The target is a helix-turn-helix transcriptional regulator from Eubacteriales.

Target sequence: MNVTYKKLWKLLIDKQITAADIRRATELSSCTMSKLRHDEPVSITVLLKVAAVLDCDISDMCEFEKSSVDR

Starting nanobody binder and first template, numbered sequentially along the chain: QVQLQESGGGLVQAGGSLRLSCAVSGSTGRISRVDWYRQAPGKQRELVASLIGDHYTIYADSVKGRFTITRDNAKNTVYLQMNSLKPEDTAVYYCHAVEMHRGSVDDEDHYWGQGTQVTVSS

Folding the sequences together gives this model.
């Protein structure tokens, strides 16, 4: 089971907000932003910060996917 | 090319108010963020306020509760309302805009205004 943040990046485009704007508002590190870009798990605290900026729910930013690679 | 015109600076007594304006022209993309910075003589430029998207705002601790950033999309203008001004607010205030290109979250350009002087006398 993997996480994807494809919804997050579409939401930023729809809201006309850049990735740098998210970093400005949340003070997230470049390492954390890289995890979001590469569909790596981040803490719930990170997701809460991003959701506050976008005025959205966690389900608007991510979803779980079945792994395509044998477990 | 995006151009920014600041206005509304001037001389004001302590406790007074000013409203700065930043008029944005020449944009072909979307303005995703507008910031106000200030720089006092002999000091580094500092962030005063940010408006991200249409409604998310950030303020420096030194101005919270006294300054308000707003946007009028019909006029392509961003305002900084400065109330209860103090002599330490004396600085050149710069408008800074971020333009988002072609639906890419990573493709942005930055633009700066020329600055407007704010002087608060005691």

All structures and outcomes here are computed predictions of the binding interface, not measurements.

## Round 1

Would Ile52Ala likely compromise the binder's hold on the target?

Prediction: Yes, probably severely. In CDR2, Ile52 rests against target Ile17, Asp21, Arg24 and Ala25. With alanine, no reliable binding arrangement emerges, perhaps because a methyl group cannot cover that surface.

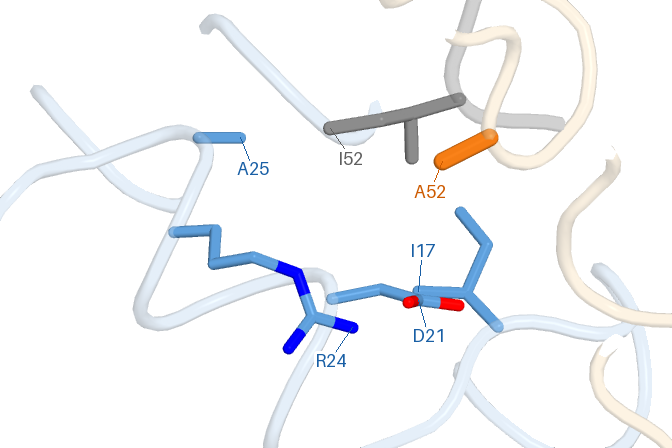
Ile52Ala, with the old side chain gray, the new one orange, and target Ile17, Asp21, Arg24 and Ala25 blue. Each close-up shows one of several predicted models, with close polar atoms joined by dashes; the text goes by what most predictions agree on, which may be fewer bonds.

## Round 2

Is the Tyr56Arg variant predicted to be the better binder?

Prediction: No, it is predicted to be worse. Tyr56 in CDR2 lies against target Ala25 and Val53. Arginine still touches Val53 and hydrogen-bonds to the target backbone at Ala52 and Val53, but loses Ala25. A ring may suit this nonpolar patch better.

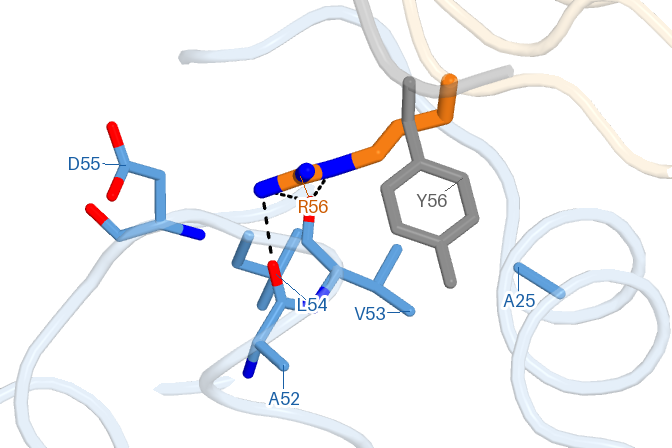
Tyr56Arg beside target Ala25, Ala52 and Val53.

## Round 3

Rank Arg33Phe against the template: which binds more strongly?

Prediction: The template appears far stronger. Arg33 in CDR1 forms a salt bridge with target Asp21 and lies against target Arg24 despite their like charges. Phenylalanine cannot form that bridge, which may explain why its complex is uncertain.

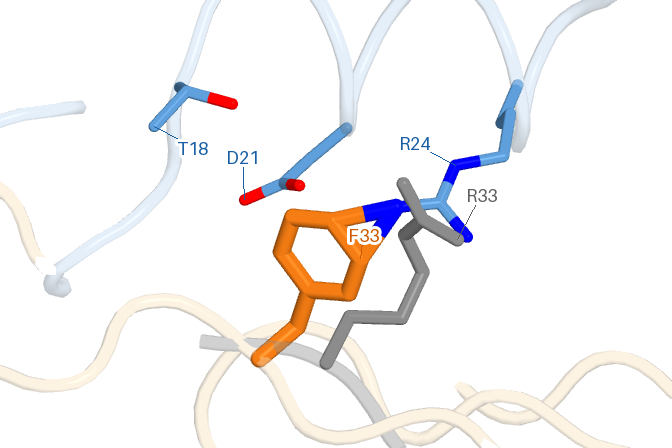
Arg33Phe with target Thr18, Asp21 and Arg24.

## Round 4

Would Asp35Trp + Ser50Val + Val98Arg likely loosen the binder's hold?

Prediction: Yes, a large loss is expected. Binder Asp35 (CDR1) and Ser50 (CDR2) engage target Arg24 through a salt bridge and a hydrogen bond, while Val98 (CDR3) grazes target Asp21. The variant cannot be placed reliably. Lost polar partners or added bulk could be responsible, but no mutation is tested separately.

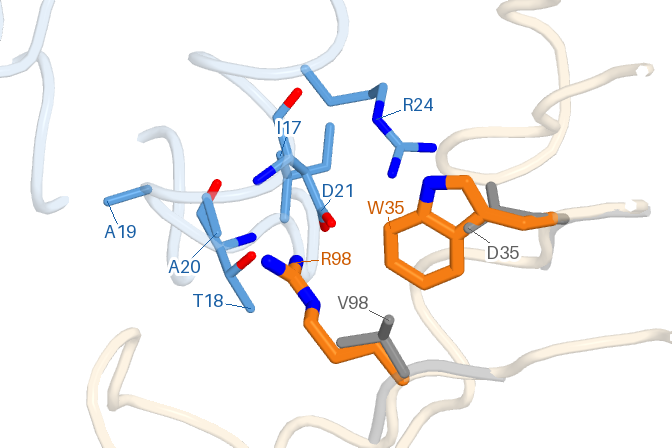
Asp35Trp and Val98Arg laid onto the template's pose, near target Asp21 and Arg24.

## Round 5

Is Ser32Asn + Ile52Asn + Tyr56His predicted to improve on the template?

Prediction: No, it is predicted to be far worse, with no dependable docking. In the template, Ser32 (CDR1) hydrogen-bonds to target Asp21, and Ile52 and Tyr56 cover the surface around target Ala25. Disturbing either region could account for the loss.

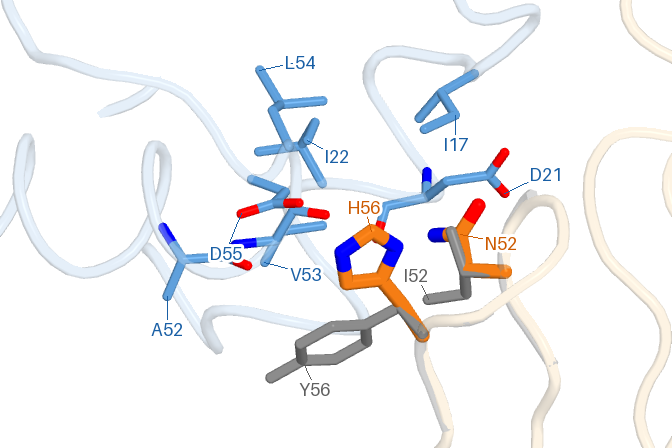
Tyr56His and Ile52Asn overlaid on the template's pose, with target Ile17, Asp21 and Val53.

## Round 6

Which binds the target more strongly, Met100Lys or the template?

Prediction: The template is modelled as stronger. Met100 in CDR3 nestles against target Ile13, Gln16, Ile17 and Thr18. Lysine loses Ile13, and binder Arg33 stops packing against target Asp21. A charged tip probably suits the isoleucine-lined site less well than methionine does.

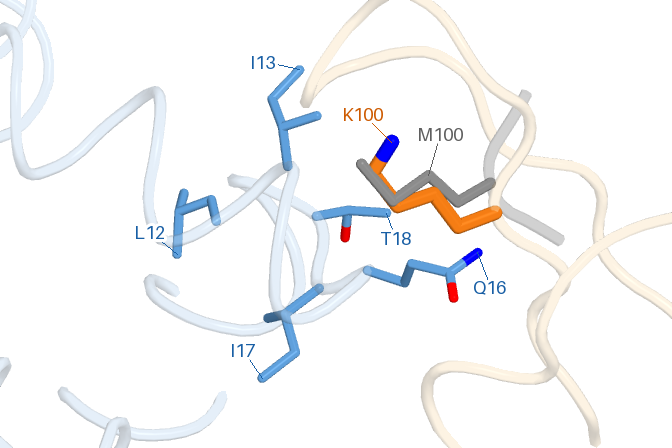
Met100Lys among target Ile13, Gln16, Ile17 and Thr18.

## Round 7

Would Arg30Leu likely compromise the hold on the target?

Prediction: Unlikely; the hold probably stays about the same. Either side chain at this CDR1 position leans on target Gln16, suggesting that the charge matters little. The template keeps Arg30.

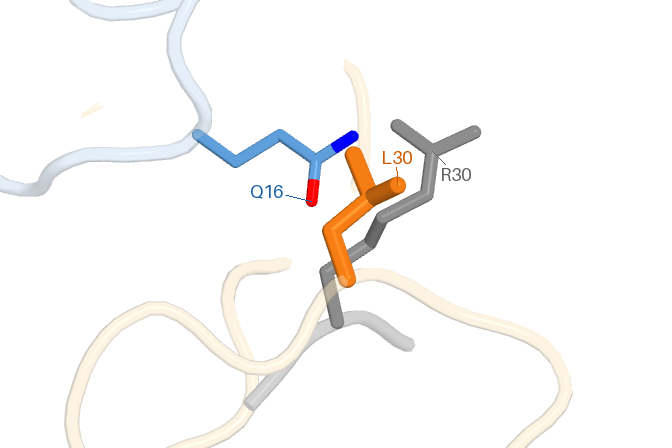
Arg30Leu next to target Gln16.

## Round 8

Is the Ser32Arg variant predicted to be the better binder?

Prediction: No, it is computed to be much worse. Binder Ser32 hydrogen-bonds to target Asp21, whereas the variant finds no convincing fit. Arginine could in principle pair with aspartate, so its length may be the obstacle.

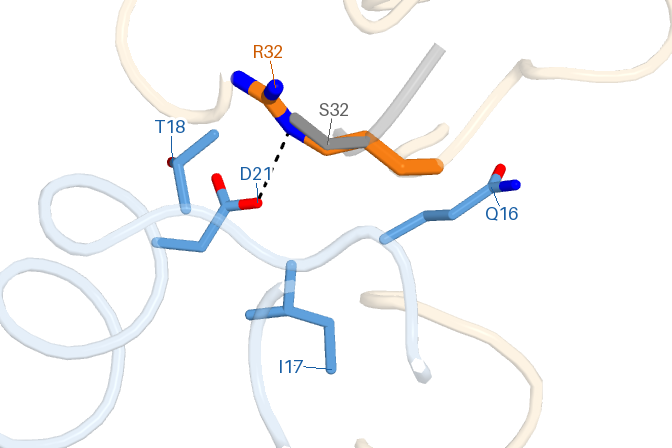
Ser32Arg with target Gln16, Ile17, Thr18 and Asp21.

## Round 9

Rank Ser32Asp against the template: which binds more strongly?

Prediction: The template, by a wide predicted margin. The variant's placement is uncertain, plausibly because a hydroxyl that bonds to target Asp21 gives way to a negative charge that repels it.

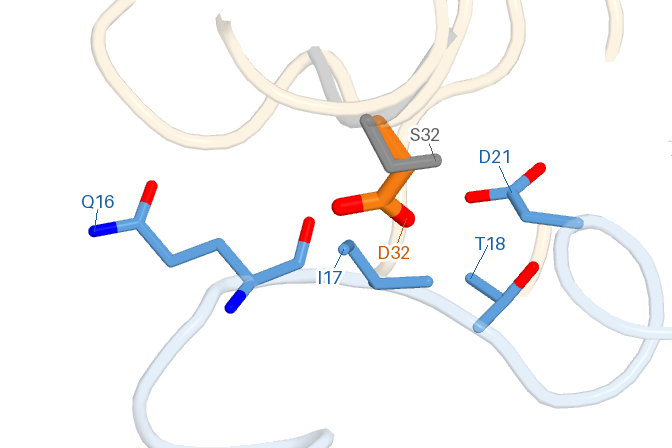
Ser32Asp laid onto the template's pose, near target Thr18 and Asp21.

## Round 10

Would Ser32Ile + Arg33Lys + Ile52Asn likely weaken the binder's hold?

Prediction: Yes, probably greatly, and no trustworthy complex emerges. Each original residue meets target Asp21, by hydrogen bond, salt bridge and packing, respectively. Lysine preserves the positive charge, but the hydroxyl at 32 and the nonpolar side chain at 52 disappear. The individual effects cannot be separated.

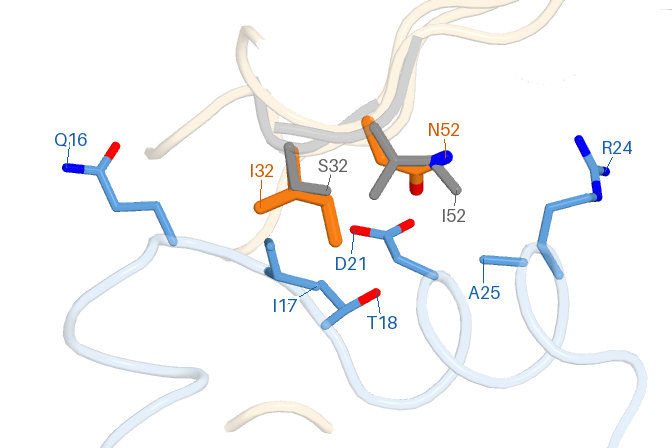
Ile52Asn and Ser32Ile overlaid on the template's pose, with target Ile17, Asp21 and Arg24.

## Round 11

Is Arg33Asp predicted to make a better binder?

Prediction: No, it is predicted to be far worse, with its position on the target unresolved. Reversing the charge might favor pairing with target Arg24, but losing the salt bridge to target Asp21 seems to matter more, consistent with Arg33Phe.

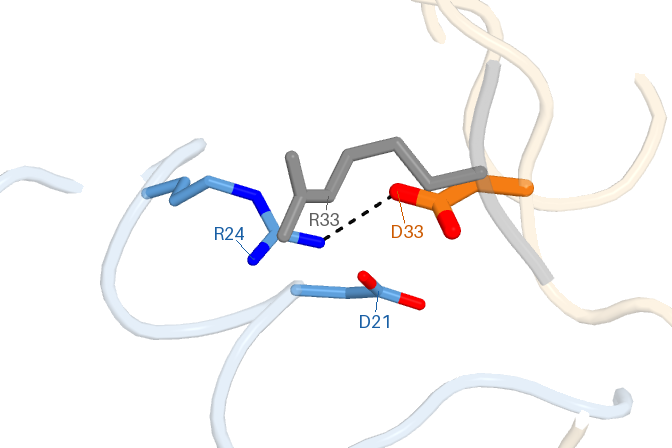
Arg33Asp beside target Asp21 and Arg24.

## Round 12

Rank Ile52Tyr against the template: which binds more strongly?

Prediction: The variant appears stronger and becomes the template. Tyrosine gives up target Ile17, stays against Asp21, Arg24 and Ala25, and adds a hydrogen bond to Arg24. Its broad ring may cover this helix better.

Neighboring contacts shift too. Binder Ser32 gains a hydrogen bond to the backbone of target Thr18, while binder His55 and Glu108 settle against target Asp55 and Thr18, respectively. Binder Asp35, Ser50 and Ile58 lose their interactions with target Arg24.

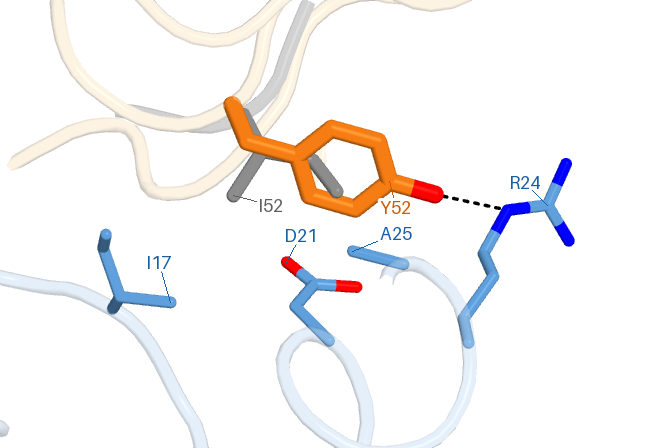
Ile52Tyr with target Ile17, Asp21, Arg24 and Ala25.

## Round 13

Would Asp54Pro + Ile58Lys + His101Ala likely compromise the binder's hold?

Prediction: Unlikely; the hold would probably tighten, and all three mutations join the template. In CDR2, Lys58 keeps isoleucine's contact with target Ala25, adding hydrogen bonds to the target backbone at Arg24 and Ala25 and a salt bridge with target Glu27. Binder Pro54 (CDR2) only brushes target Ile17 and Val53, where aspartate has no lasting contact, and position 101 (CDR3) has none before or after. Lysine offers a plausible explanation, but the gain belongs to the set.

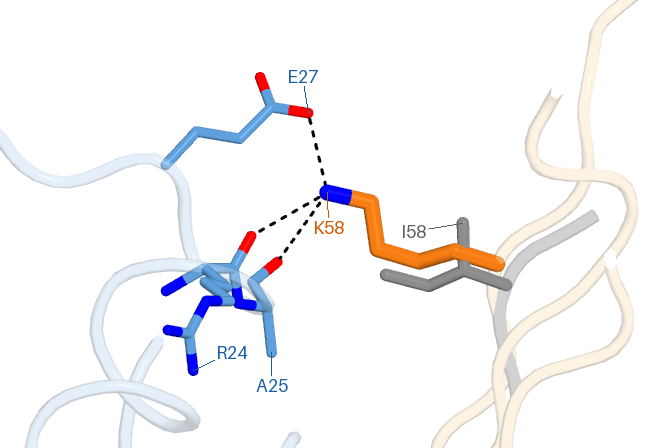
Ile58Lys beside target Arg24, Ala25 and Glu27.

## Round 14

Is the Ile31Leu variant predicted to be the better binder?

Prediction: Yes, it is predicted to be better, and Leu31 enters the template. Both side chains at this CDR1 position merely skim target Gln16, so the contacts do not explain the gain.

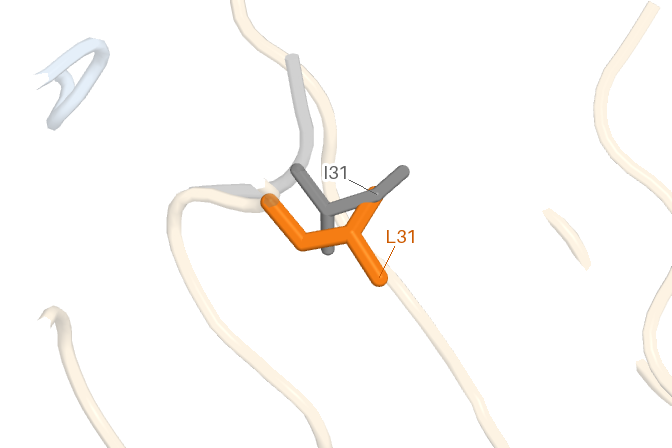
Ile31Leu, with no target residue close enough to be drawn.

## Round 15

Rank Ser32Arg against the updated template: which binds more strongly?

Prediction: The template appears far stronger. Its Ser32 now touches target Ile17 and hydrogen-bonds to target Asp21 and the Thr18 backbone. Arginine instead lies along target Lys15, Gln16 and Ile17, bonding to the Lys15 backbone, while binder Arg30 loses its backbone hydrogen bond to Gln16. The new contacts apparently cannot replace serine's short-range bonds.

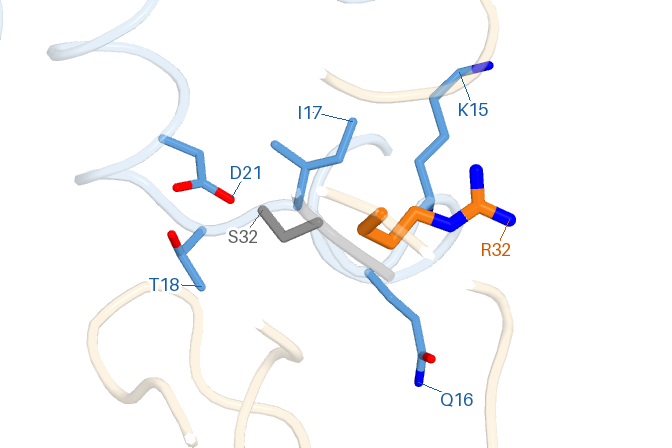
Ser32Arg among target Lys15, Gln16, Ile17, Thr18 and Asp21.

## Round 16

Would Ser32Asp likely compromise the updated template's hold?

Prediction: Yes, a large loss is expected, so Ser32 stays. Serine bonds to target Thr18 and Asp21, whereas aspartate again yields no credible complex, possibly through repulsion from Asp21.

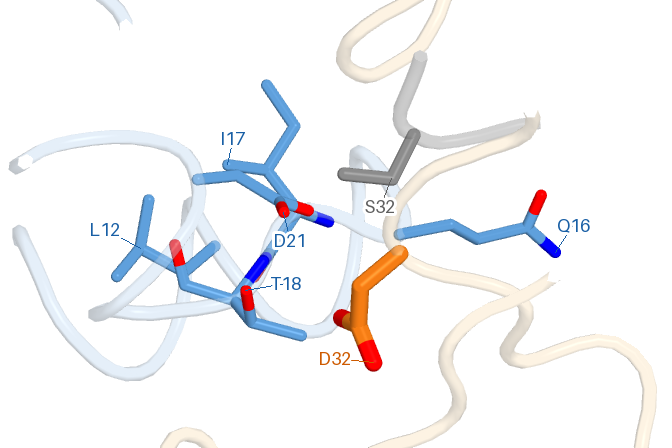
Ser32Asp with target Ile17, Thr18 and Asp21.

## The resulting design

The best design carries Ile31Leu + Ile52Tyr + Asp54Pro + Ile58Lys + His101Ala. It is predicted to bind far better than the starting nanobody, with a confidently modelled interface.

Final sequence: QVQLQESGGGLVQAGGSLRLSCAVSGSTGRLSRVDWYRQAPGKQRELVASLYGPHYTKYADSVKGRFTITRDNAKNTVYLQMNSLKPEDTAVYYCHAVEMARGSVDDEDHYWGQGTQVTVSS

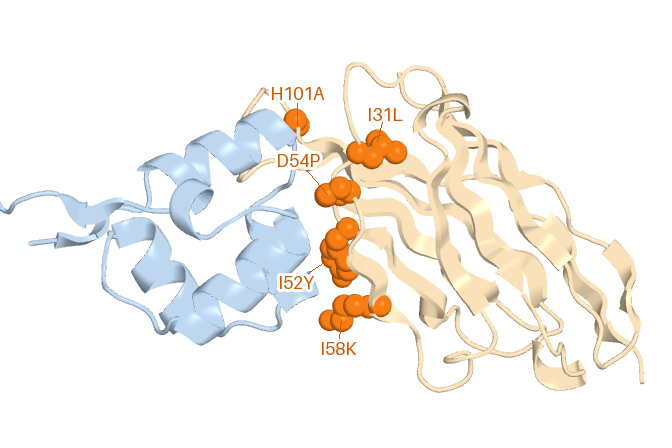
The final complex, with the target pale blue, the binder pale orange and side chains that differ from the start as orange spheres.

## What this target wants

Around target Asp21, the predictions favor a small hydrogen-bonding serine at binder position 32, a salt-bridging arginine at 33 and a large packing side chain at 52, preferably tyrosine. They favor aromatic Tyr56 against target Ala25 and Val53, and nonpolar Met100 against target Ile13 and Ile17. Binder Lys58, reaching target Glu27, is favored together with Pro54 and Ala101. Leu31 helps for unclear reasons, and position 30 tolerates leucine in the starting design.

CDR3 also supplies contacts untested by mutation: Val105 pairs backbones with target Ala19, while Asp106 and Glu108 form salt bridges with target Arg37 and Arg24, respectively.

In the binder, the predictions argue against arginine or aspartate at 32, removing the positive charge at 33, shrinking 52 to alanine, and placing positively charged side chains at 56 or 100.